A phenylalanine on a strand of the target, a TLDc domain-containing protein from Rotaria, is the landmark of this binding site. All three heavy-chain CDR loops of the starting antibody Fv gather around it, while the light chain covers the neighboring arginine and histidines.

Target sequence: MLINRSFRTSKKWSLIYKATEHDFSSDDFHRLCDNHGAILTLIETRRRLHRRKHDSIFGGYTTVPWSSQHRFHHDPQAFLFQLSQDDIIRFHLRSNDQIAVSHYPETGPVFGLNDIYICDRSNQCKLSHSKFPYSYEDLEENGKGRKTFSKSNHFFVHEIEVYTAIA

Starting Fv: VH: QVQLQESGPGLVKPSETLSLTCTVSGGSIDVDIWSWVRQPPGKGLEWIGYIIYGVGPVYNPSLKSRLTISVDMSKSQFSLTLSSATAADTAVYYCARFNLFRPDVDEDYWGQGTLVTVSS VL: DIVMTQSPLSLPVTPGEPASISCRSSQSLLYIDGVNYLAWYLQKPGQSPQLLIYLVSNRASGVPDRFSGSGSGTDFTLKISRVEAEDVGVYYCMQYGQGPFTFGQGTRLEIK

A model of the two together, with the target as the first chain:
Amino acid sequence: MLINRSFRTSKKWSLIYKATEHDFSSDDFHRLCDNHGAILTLIETRRRLHRRKHDSIFGGYTTVPWSSQHRFHHDPQAFLFQLSQDDIIRFHLRSNDQIAVSHYPETGPVFGLNDIYICDRSNQCKLSHSKFPYSYEDLEENGKGRKTFSKSNHFFVHEIEVYTAIA
Amino acid sequence: QVQLQESGPGLVKPSETLSLTCTVSGGSIDVDIWSWVRQPPGKGLEWIGYIIYGVGPVYNPSLKSRLTISVDMSKSQFSLTLSSATAADTAVYYCARFNLFRPDVDEDYWGQGTLVTVSS
Amino acid sequence: DIVMTQSPLSLPVTPGEPASISCRSSQSLLYIDGVNYLAWYLQKPGQSPQLLIYLVSNRASGVPDRFSGSGSGTDFTLKISRVEAEDVGVYYCMQYGQGPFTFGQGTRLEIK
């Protein structure tokens, strides 16, 4: 699996949420994703207009389970990533003192203090955005500032997939 | 280098709306958590609420029914309104950006505070 | 709401001597991420509050090393190893792990 090679792990991943199947609402995201262990979140923002299925996929990893509380969390193991061609670019926290994830009952997944922010009903509402690099950094300058994950400041989401690790 | 300044009427009549604005200079308001805190005369600090641009506000539940916090990006300002003011709302009001979430990069920034008196 | 209770509420101190302020939360501030979200603020006379300590024990920039914080779960302590005249003011603990964020009632430190 590309995920396993890229993260140097033999973990199996179980899909627990897919927004096109389970609805893009934040209520459905939290119902299916809250209180699970290590979480891998994949987000696709390109329209389904071509044969290149992976060139707009990005996301994050956290060991902190999602929740429906207004909370901020540290996680030294968290990182963001972008899939480009057959390669994965990782972005690590600026320091362990940074907020790795933000939890809001009214939204989808949020990494950092809002390096990646996915709004409620993100396929219908153009409020999803990225403030990267903020909590996470781009030391090798592989990204394009706030346009690293999307061409525009605010974007529609085509797909969200959330995976939990199986021991 | 970031500076915050509260502005608004120092006197508000009972039942009217208390309204304050915090102007931010030397930094970007579209990141971070922007807070309102108040301190009644001779008493302790009370968190009113905060706002993150693009997310929306989080309010103290005891004030939520009367409270609005908003951001105006074009003026680099965030604002507080508290409807149906009473004498209990008399306090020094601070706006602040807390550095608790990026303490290795940022500093805590507070306005100087402004006294708002609710009196006929 | 998480209630923060400080002790003592008034603390007269002779200059050069240590001071200690206790803060207790109504529920544990330790979350599943292994972090206690507890800060200490000082409000000097006529000034806005200023951050002293974050995450229980980390000094904010420019804070002298005579200030130290400790604790976990529900019980936290701020210590000043040698009180100086500039340390006069009201000290507040604050939890910031769960909204709404809440302050303790304050401890007034005075030189006697």

The structures and binding changes described here are a computational model's predictions, not observations. Numbering is sequential along each chain, which makes the phenylalanine target F72. Antibody residues are always marked heavy or light; all others belong to the target. Each variant is made from, and compared with, the best design so far, called the template.

## Variant 1: light G97V

Light G97V adds a side chain in CDR-L3, where the glycine only grazes target H70 and R71. Predicted binding is much weaker, and the template stands. No reliable complex emerges, so contacts cannot explain the loss. Possibly the loop cannot accommodate a β-branched residue here.

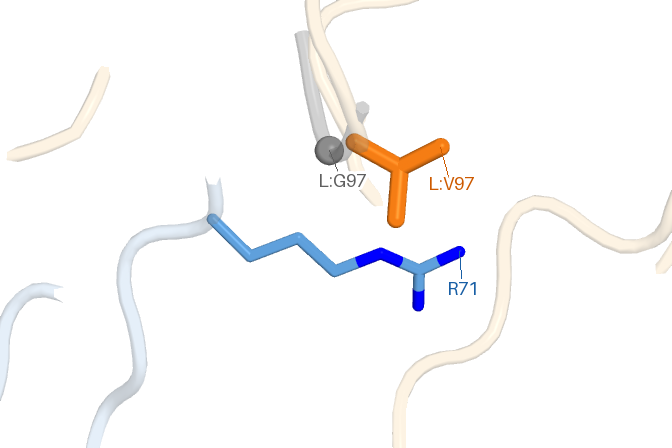
Light G97V is shown near target R71, with the old side chain in gray, the new one in orange and target residues in blue. Each close-up shows one of several predicted models, with close polar atoms joined by dashes; the text counts only contacts that most of the models share.

## Variant 2: heavy D32W, I52R and R97E; light G97L

Heavy D32W replaces a hydrogen-bond partner of target Y134, and heavy I52R replaces a residue lying against F72 and Y104. Heavy R97E reverses a charge with no lasting target contact, and light G97L alters the glycine beside R71.

The set is expected to reduce affinity sharply and is discarded. Its pose is uncertain, and no single substitution can be blamed, though added bulk and charge may disturb the fit against the target's aromatic rings.

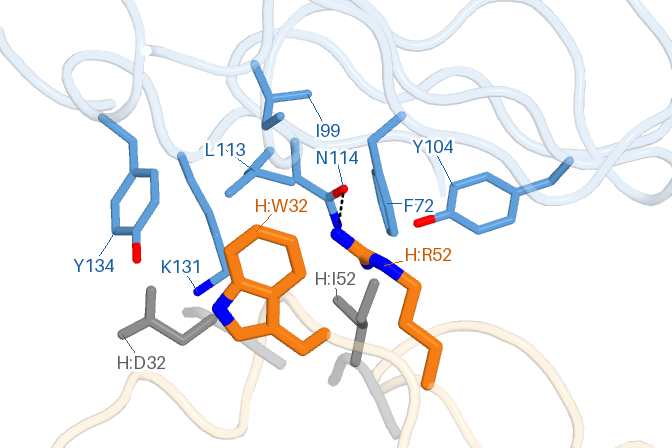
Heavy I52R and heavy D32W appear with target F72, I99, Y104, L113, N114, K131 and Y134.

## Variant 3: heavy I52F, G54N and R97S; light N58E

Heavy I52F enlarges the residue against target F72 and Y104, while heavy G54N builds on a glycine that skims Y117 and H129. Heavy R97S changes a residue without steady contacts, and light N58E one that brushes target D97.

Predicted binding is far weaker, so the template is kept. With no dependable pose, the cause is unresolved. This set and the previous one both change heavy I52 and heavy R97, making either a suspect.

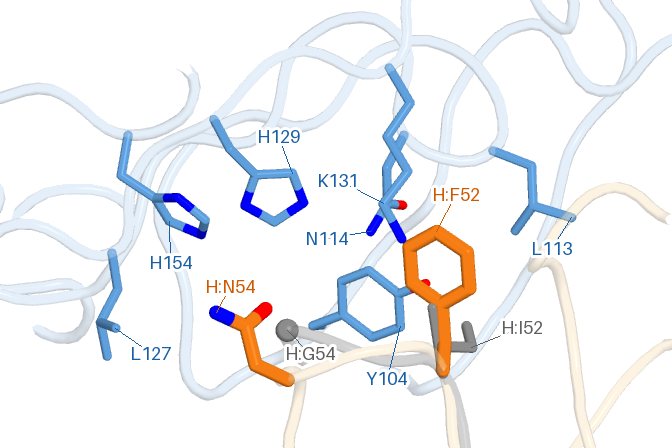
Heavy I52F and heavy G54N, with the variant laid onto the earlier design's pose, are drawn among target residues including Y104, L113, H129 and H154.

## Variant 4: heavy D30N; light Y37G, L55G and F101L

Heavy D30N neutralizes a residue that forms a salt bridge with target R146 and a backbone hydrogen bond to K131. Light Y37G and light L55G strip two side chains from against H74, the tyrosine also bonding to the backbone of F72 and H74. Light F101L trims a marginal neighbor of F72.

The combination is expected to reduce affinity greatly and is dropped. No trustworthy pose results. Losing charge pairing and packing together is a plausible cause.

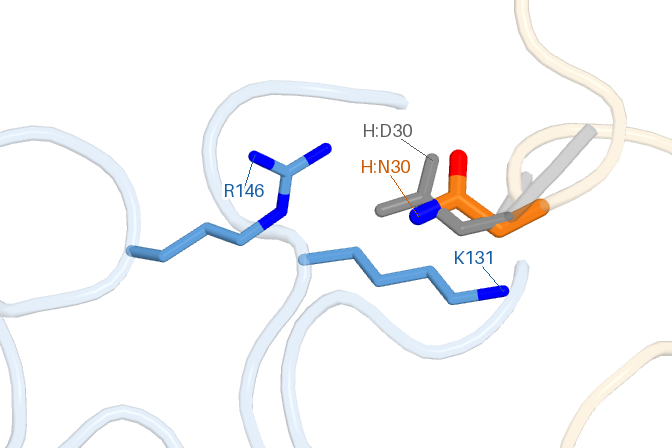
Heavy D30N is shown with target K131 and R146.

## Variant 5: heavy Y53N

Heavy Y53N shrinks a CDR-H2 tyrosine that only just reaches target H129 and K131. Predicted binding is stronger, and this variant becomes the template. Heavy N53 makes a backbone hydrogen bond to K131, while heavy V31 loses its packing against that lysine. The smaller residue probably lets the loop settle into hydrogen-bonding position.

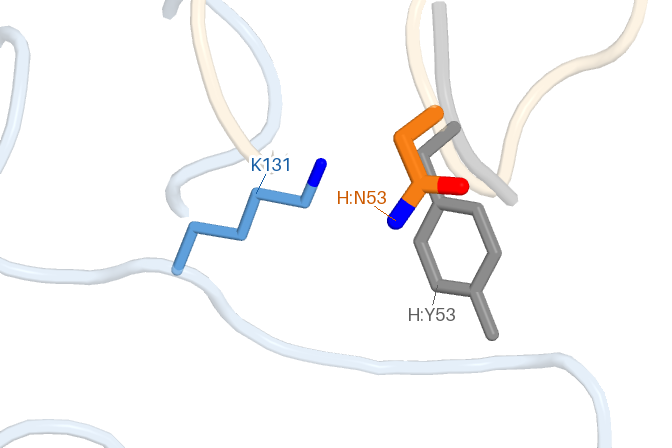
Heavy Y53N sits beside target K131.

## Variant 6: light Y37G

Light Y37G, now alone, removes the ring against target H74 and its hydrogen bonds to the backbone of F72 and H74. Predicted affinity is about the same, and the template stays. The glycine makes no lasting contact, so the tyrosine apparently contributes little net benefit. This substitution by itself is unlikely to explain variant 4.

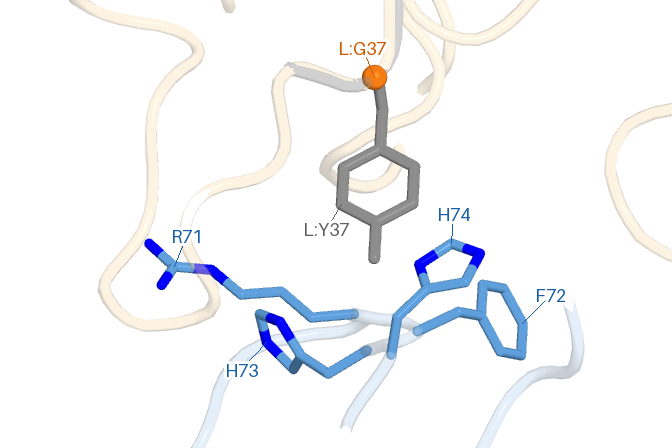
Light Y37G is shown alongside target R71, F72, H73 and H74.

## Variant 7: heavy D32T

Heavy D32T replaces the CDR-H1 aspartate that hydrogen-bonds to target Y134. It is expected to reduce affinity substantially and is not kept.

Threonine hardly reaches Y134, and both heavy D30 and heavy N53 lose their backbone hydrogen bonds to K131. New packing of heavy V31 against L113, N114 and K131 does not compensate. A carboxylate is a good acceptor for a tyrosine hydroxyl, and this bond may also align the neighboring polar contacts.

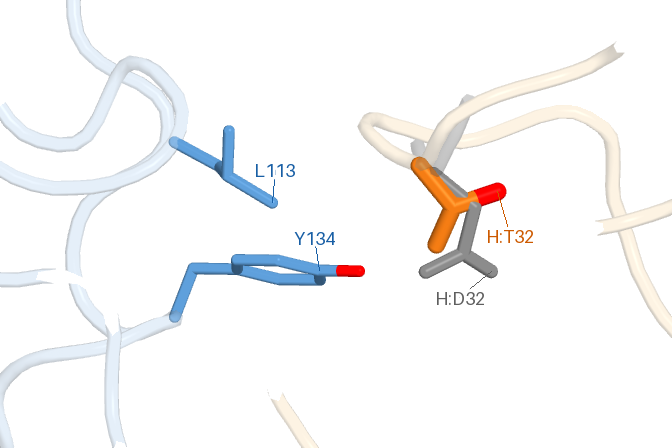
Heavy D32T appears with target L113 and Y134.

## Variant 8: heavy P103L, D104G and V105S; light F101Y

In CDR-H3, heavy P103L replaces a proline resting on target D97, heavy D104G removes an aspartate now only grazing R94 and Q98, and heavy V105S changes a residue without steady contacts. Light F101Y adds a hydroxyl to a ring that packs against F72 in this template.

Together they are expected to enhance affinity, and all four enter the template. Heavy L103 lies against L113, heavy G104 skims Y134, heavy S105 stays out of contact, and light Y101 only brushes F72. Hydrogen bonds from heavy R102 to Y134 and from light D33 to the H74 backbone disappear. Hydrophobic contact or altered loop flexibility may help, but no substitution can be credited individually.

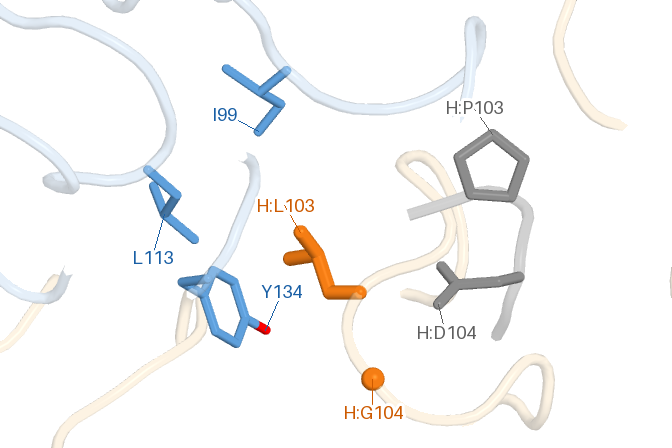
Heavy P103L and heavy D104G are drawn with target I99, L113 and Y134, the old binder laid onto the new pose.

## Variant 9: heavy V55S

Heavy V55S puts a small polar residue where valine leans on target Y104 and Y117. Predicted binding is essentially unchanged, so valine remains. Serine hydrogen-bonds to N114, and light D33 regains its bond to the H74 backbone. The polar gains seem to offset the lost packing.

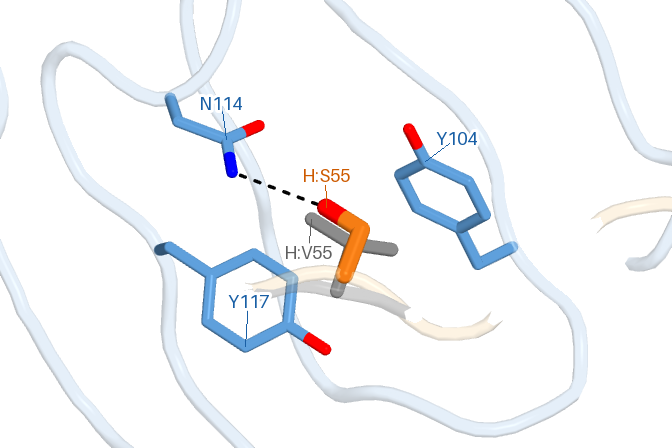
Heavy V55S is shown with target Y104, N114 and Y117.

## Variant 10: light G97Y

Light G97Y places a ring at the glycine bordering target H70 and R71. Little change in affinity is expected, and the template is retained.

Light Y97 packs against R71 and makes a backbone hydrogen bond to it. Light Y31 gains a bond to the P65 backbone, light Y37 shifts from H74 to H73, and light D33 loses its packing on H73. Gains and losses appear to cancel. Since tyrosine fits, valine's difficulty in variant 1 is more likely shape than size, although the templates differ.

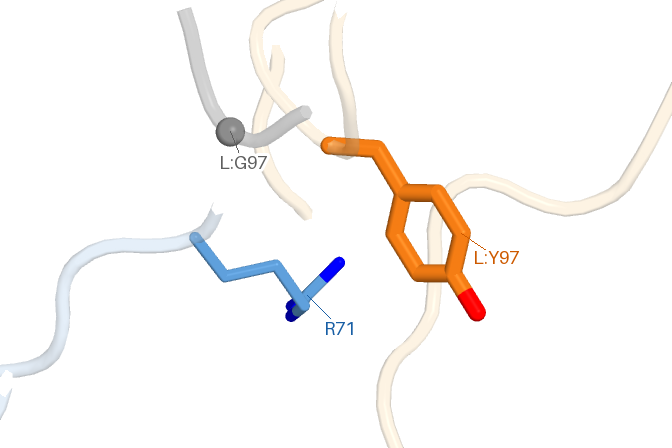
Light G97Y lies next to target R71.

## Variant 11: light Y31I

Light Y31I replaces the CDR-L1 ring lying against target R71. Predicted affinity holds level, and the substitution is not adopted. Isoleucine has only glancing contact with R71 and H73. Elsewhere, heavy R102 packs against Q98 and bonds to Y134, and heavy L103 meets D97, which may make up the difference.

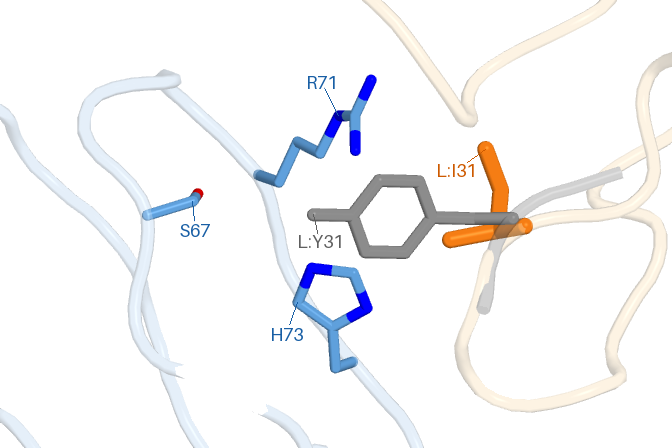
Light Y31I appears with target S67, R71 and H73.

## Variant 12: light Q98Y

Light Q98Y replaces a CDR-L3 glutamine that hydrogen-bonds to target R71. Predicted binding is weaker, so glutamine stays. Tyrosine packs against R71 instead, light G97 gains a backbone hydrogen bond to it, and light D33 loses its packing on H73. A compact amide may suit the arginine's polar end better than a ring does here.

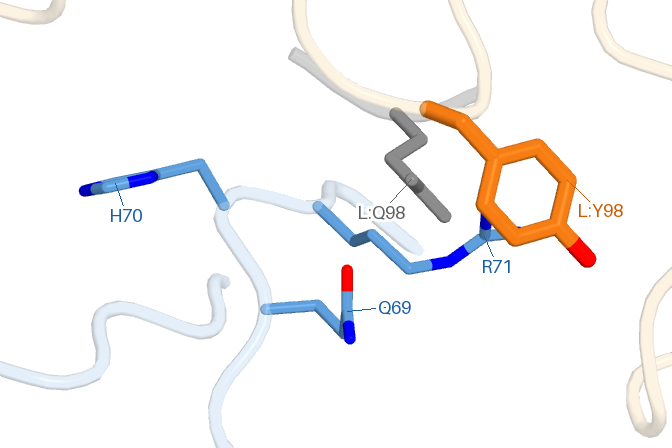
Light Q98Y is shown near target Q69, H70 and R71.

## Variant 13: heavy L103R and D106E; light I32S and V35F

Heavy L103R puts a charge where leucine meets target L113, and heavy D106E lengthens a residue with no steady contact. Light I32S and light V35F change the partners of P65 and H74, respectively.

The set is expected to leave affinity much as it is and is not carried forward. Heavy R103 grazes D97 and Q98, heavy E106 remains unengaged, and light S32 skims V64, P65 and H73. Light F35 covers both H74 and P76, perhaps balancing the packing lost elsewhere.

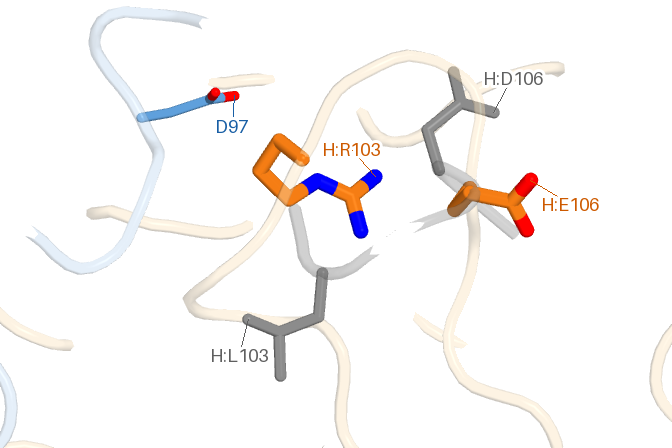
Heavy L103R and heavy D106E are drawn with target D97, the old binder laid onto the new pose.

## Variant 14: light Y37N

Light Y37N substitutes a short amide for the tyrosine that rests on target H74 and bonds to the backbone of F72 and H74. Predicted binding is comparable, and the template stands. Asparagine merely brushes R71 and F72, while light G97 gains a backbone hydrogen bond to R71. As in variant 6, the tyrosine seems dispensable, perhaps because water can satisfy the same backbone groups.

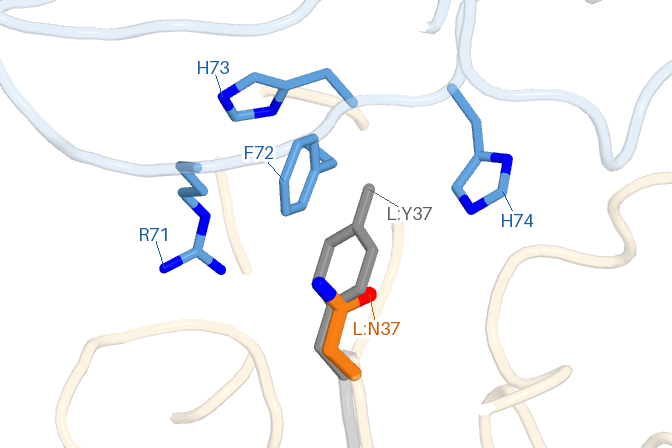
Light Y37N appears beside target R71, F72, H73 and H74.

## Variant 15: heavy F101A

Heavy F101A removes a CDR-H3 ring in contact with target F72 and I99. Predicted affinity scarcely moves, and phenylalanine is retained. Alanine keeps only a faint contact with I99, while heavy R102 recovers its hydrogen bond to Y134. That bond may compensate, though the contacts do not fully explain the tolerance.

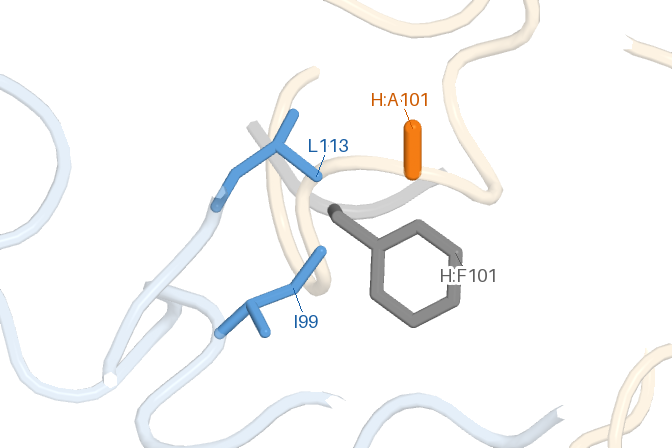
Heavy F101A is shown with target I99 and L113, the old binder laid onto the new pose.

## Variant 16: heavy G54E

Heavy G54E adds an acidic side chain at the CDR-H2 glycine skirting target Y117 and H129. It is expected to enhance affinity and joins the template. Glutamate hydrogen-bonds to H154. Its length probably lets it reach a new partner without sacrificing existing contacts.

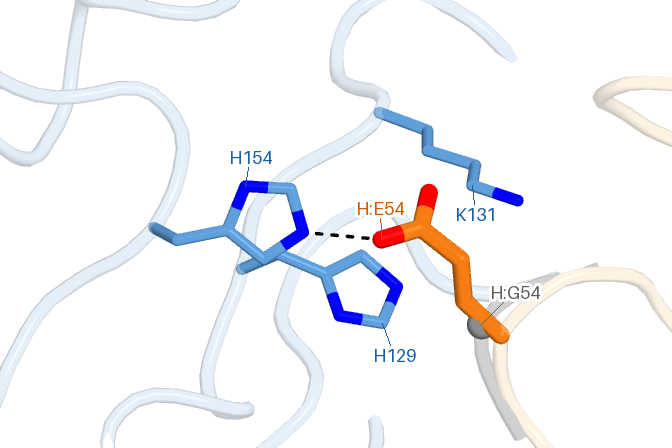
Heavy G54E is drawn with target H129, K131 and H154.

## Variant 17: heavy Y50E

Heavy Y50E puts a carboxylate where tyrosine presses against target F72. Predicted binding is weaker, and the template keeps its tyrosine. Glutamate forms a hydrogen bond to H70 but gives up the aromatic packing. That bond probably cannot repay both the lost contact and the cost of placing a charge beside a nonpolar ring.

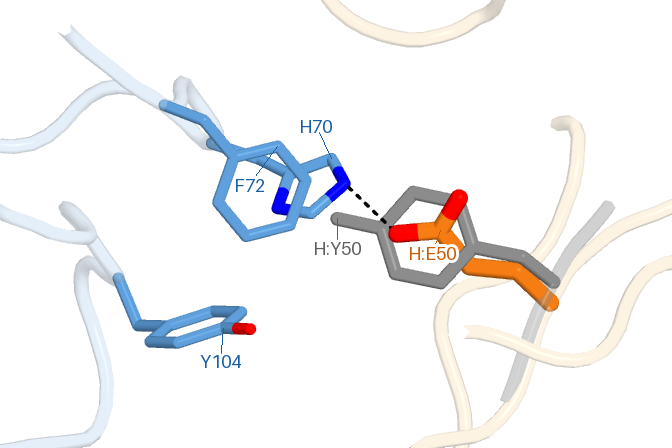
Heavy Y50E appears with target H70, F72 and Y104.

## The resulting design and the target's preferences

The best design is variant 16, which carries heavy Y53N, G54E, P103L, D104G and V105S together with light F101Y. Its predicted binding is far stronger than that of the starting Fv, and its interface is modelled with confidence.

Final Fv: VH: QVQLQESGPGLVKPSETLSLTCTVSGGSIDVDIWSWVRQPPGKGLEWIGYIINEVGPVYNPSLKSRLTISVDMSKSQFSLTLSSATAADTAVYYCARFNLFRLGSDEDYWGQGTLVTVSS VL: DIVMTQSPLSLPVTPGEPASISCRSSQSLLYIDGVNYLAWYLQKPGQSPQLLIYLVSNRASGVPDRFSGSGSGTDFTLKISRVEAEDVGVYYCMQYGQGPYTFGQGTRLEIK

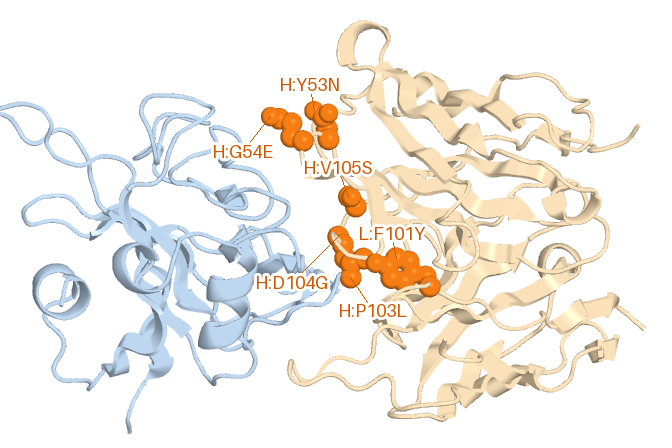
The whole final complex is shown with the target in pale blue, the binder in pale orange and the side chains that differ from the start as orange spheres.

The predictions favor an interface built on two heavy-chain patches. One is polar: aspartate at heavy 32 for target Y134, a compact asparagine at heavy 53 for the backbone bond to K131, and glutamate at heavy 54 to reach H154. Heavy D30 adds salt bridges to K131 and R146, though it is never tested alone. The other patch is nonpolar and surrounds F72, with an aromatic ring at heavy 50 and, judging from contacts, aliphatic side chains at heavy 33 and heavy 52. Leucine, glycine and serine at heavy 103 to 105 are favored as a group with light Y101.

On the light chain, the predictions favor a hydrogen-bonding glutamine at light 98 for target R71. Light 31, light 37, heavy 55 and heavy 101 each accept a smaller side chain despite their contacts. The choices to avoid are valine at light 97, threonine at heavy 32, tyrosine at light 98, and an acid in place of the heavy 50 ring against F72.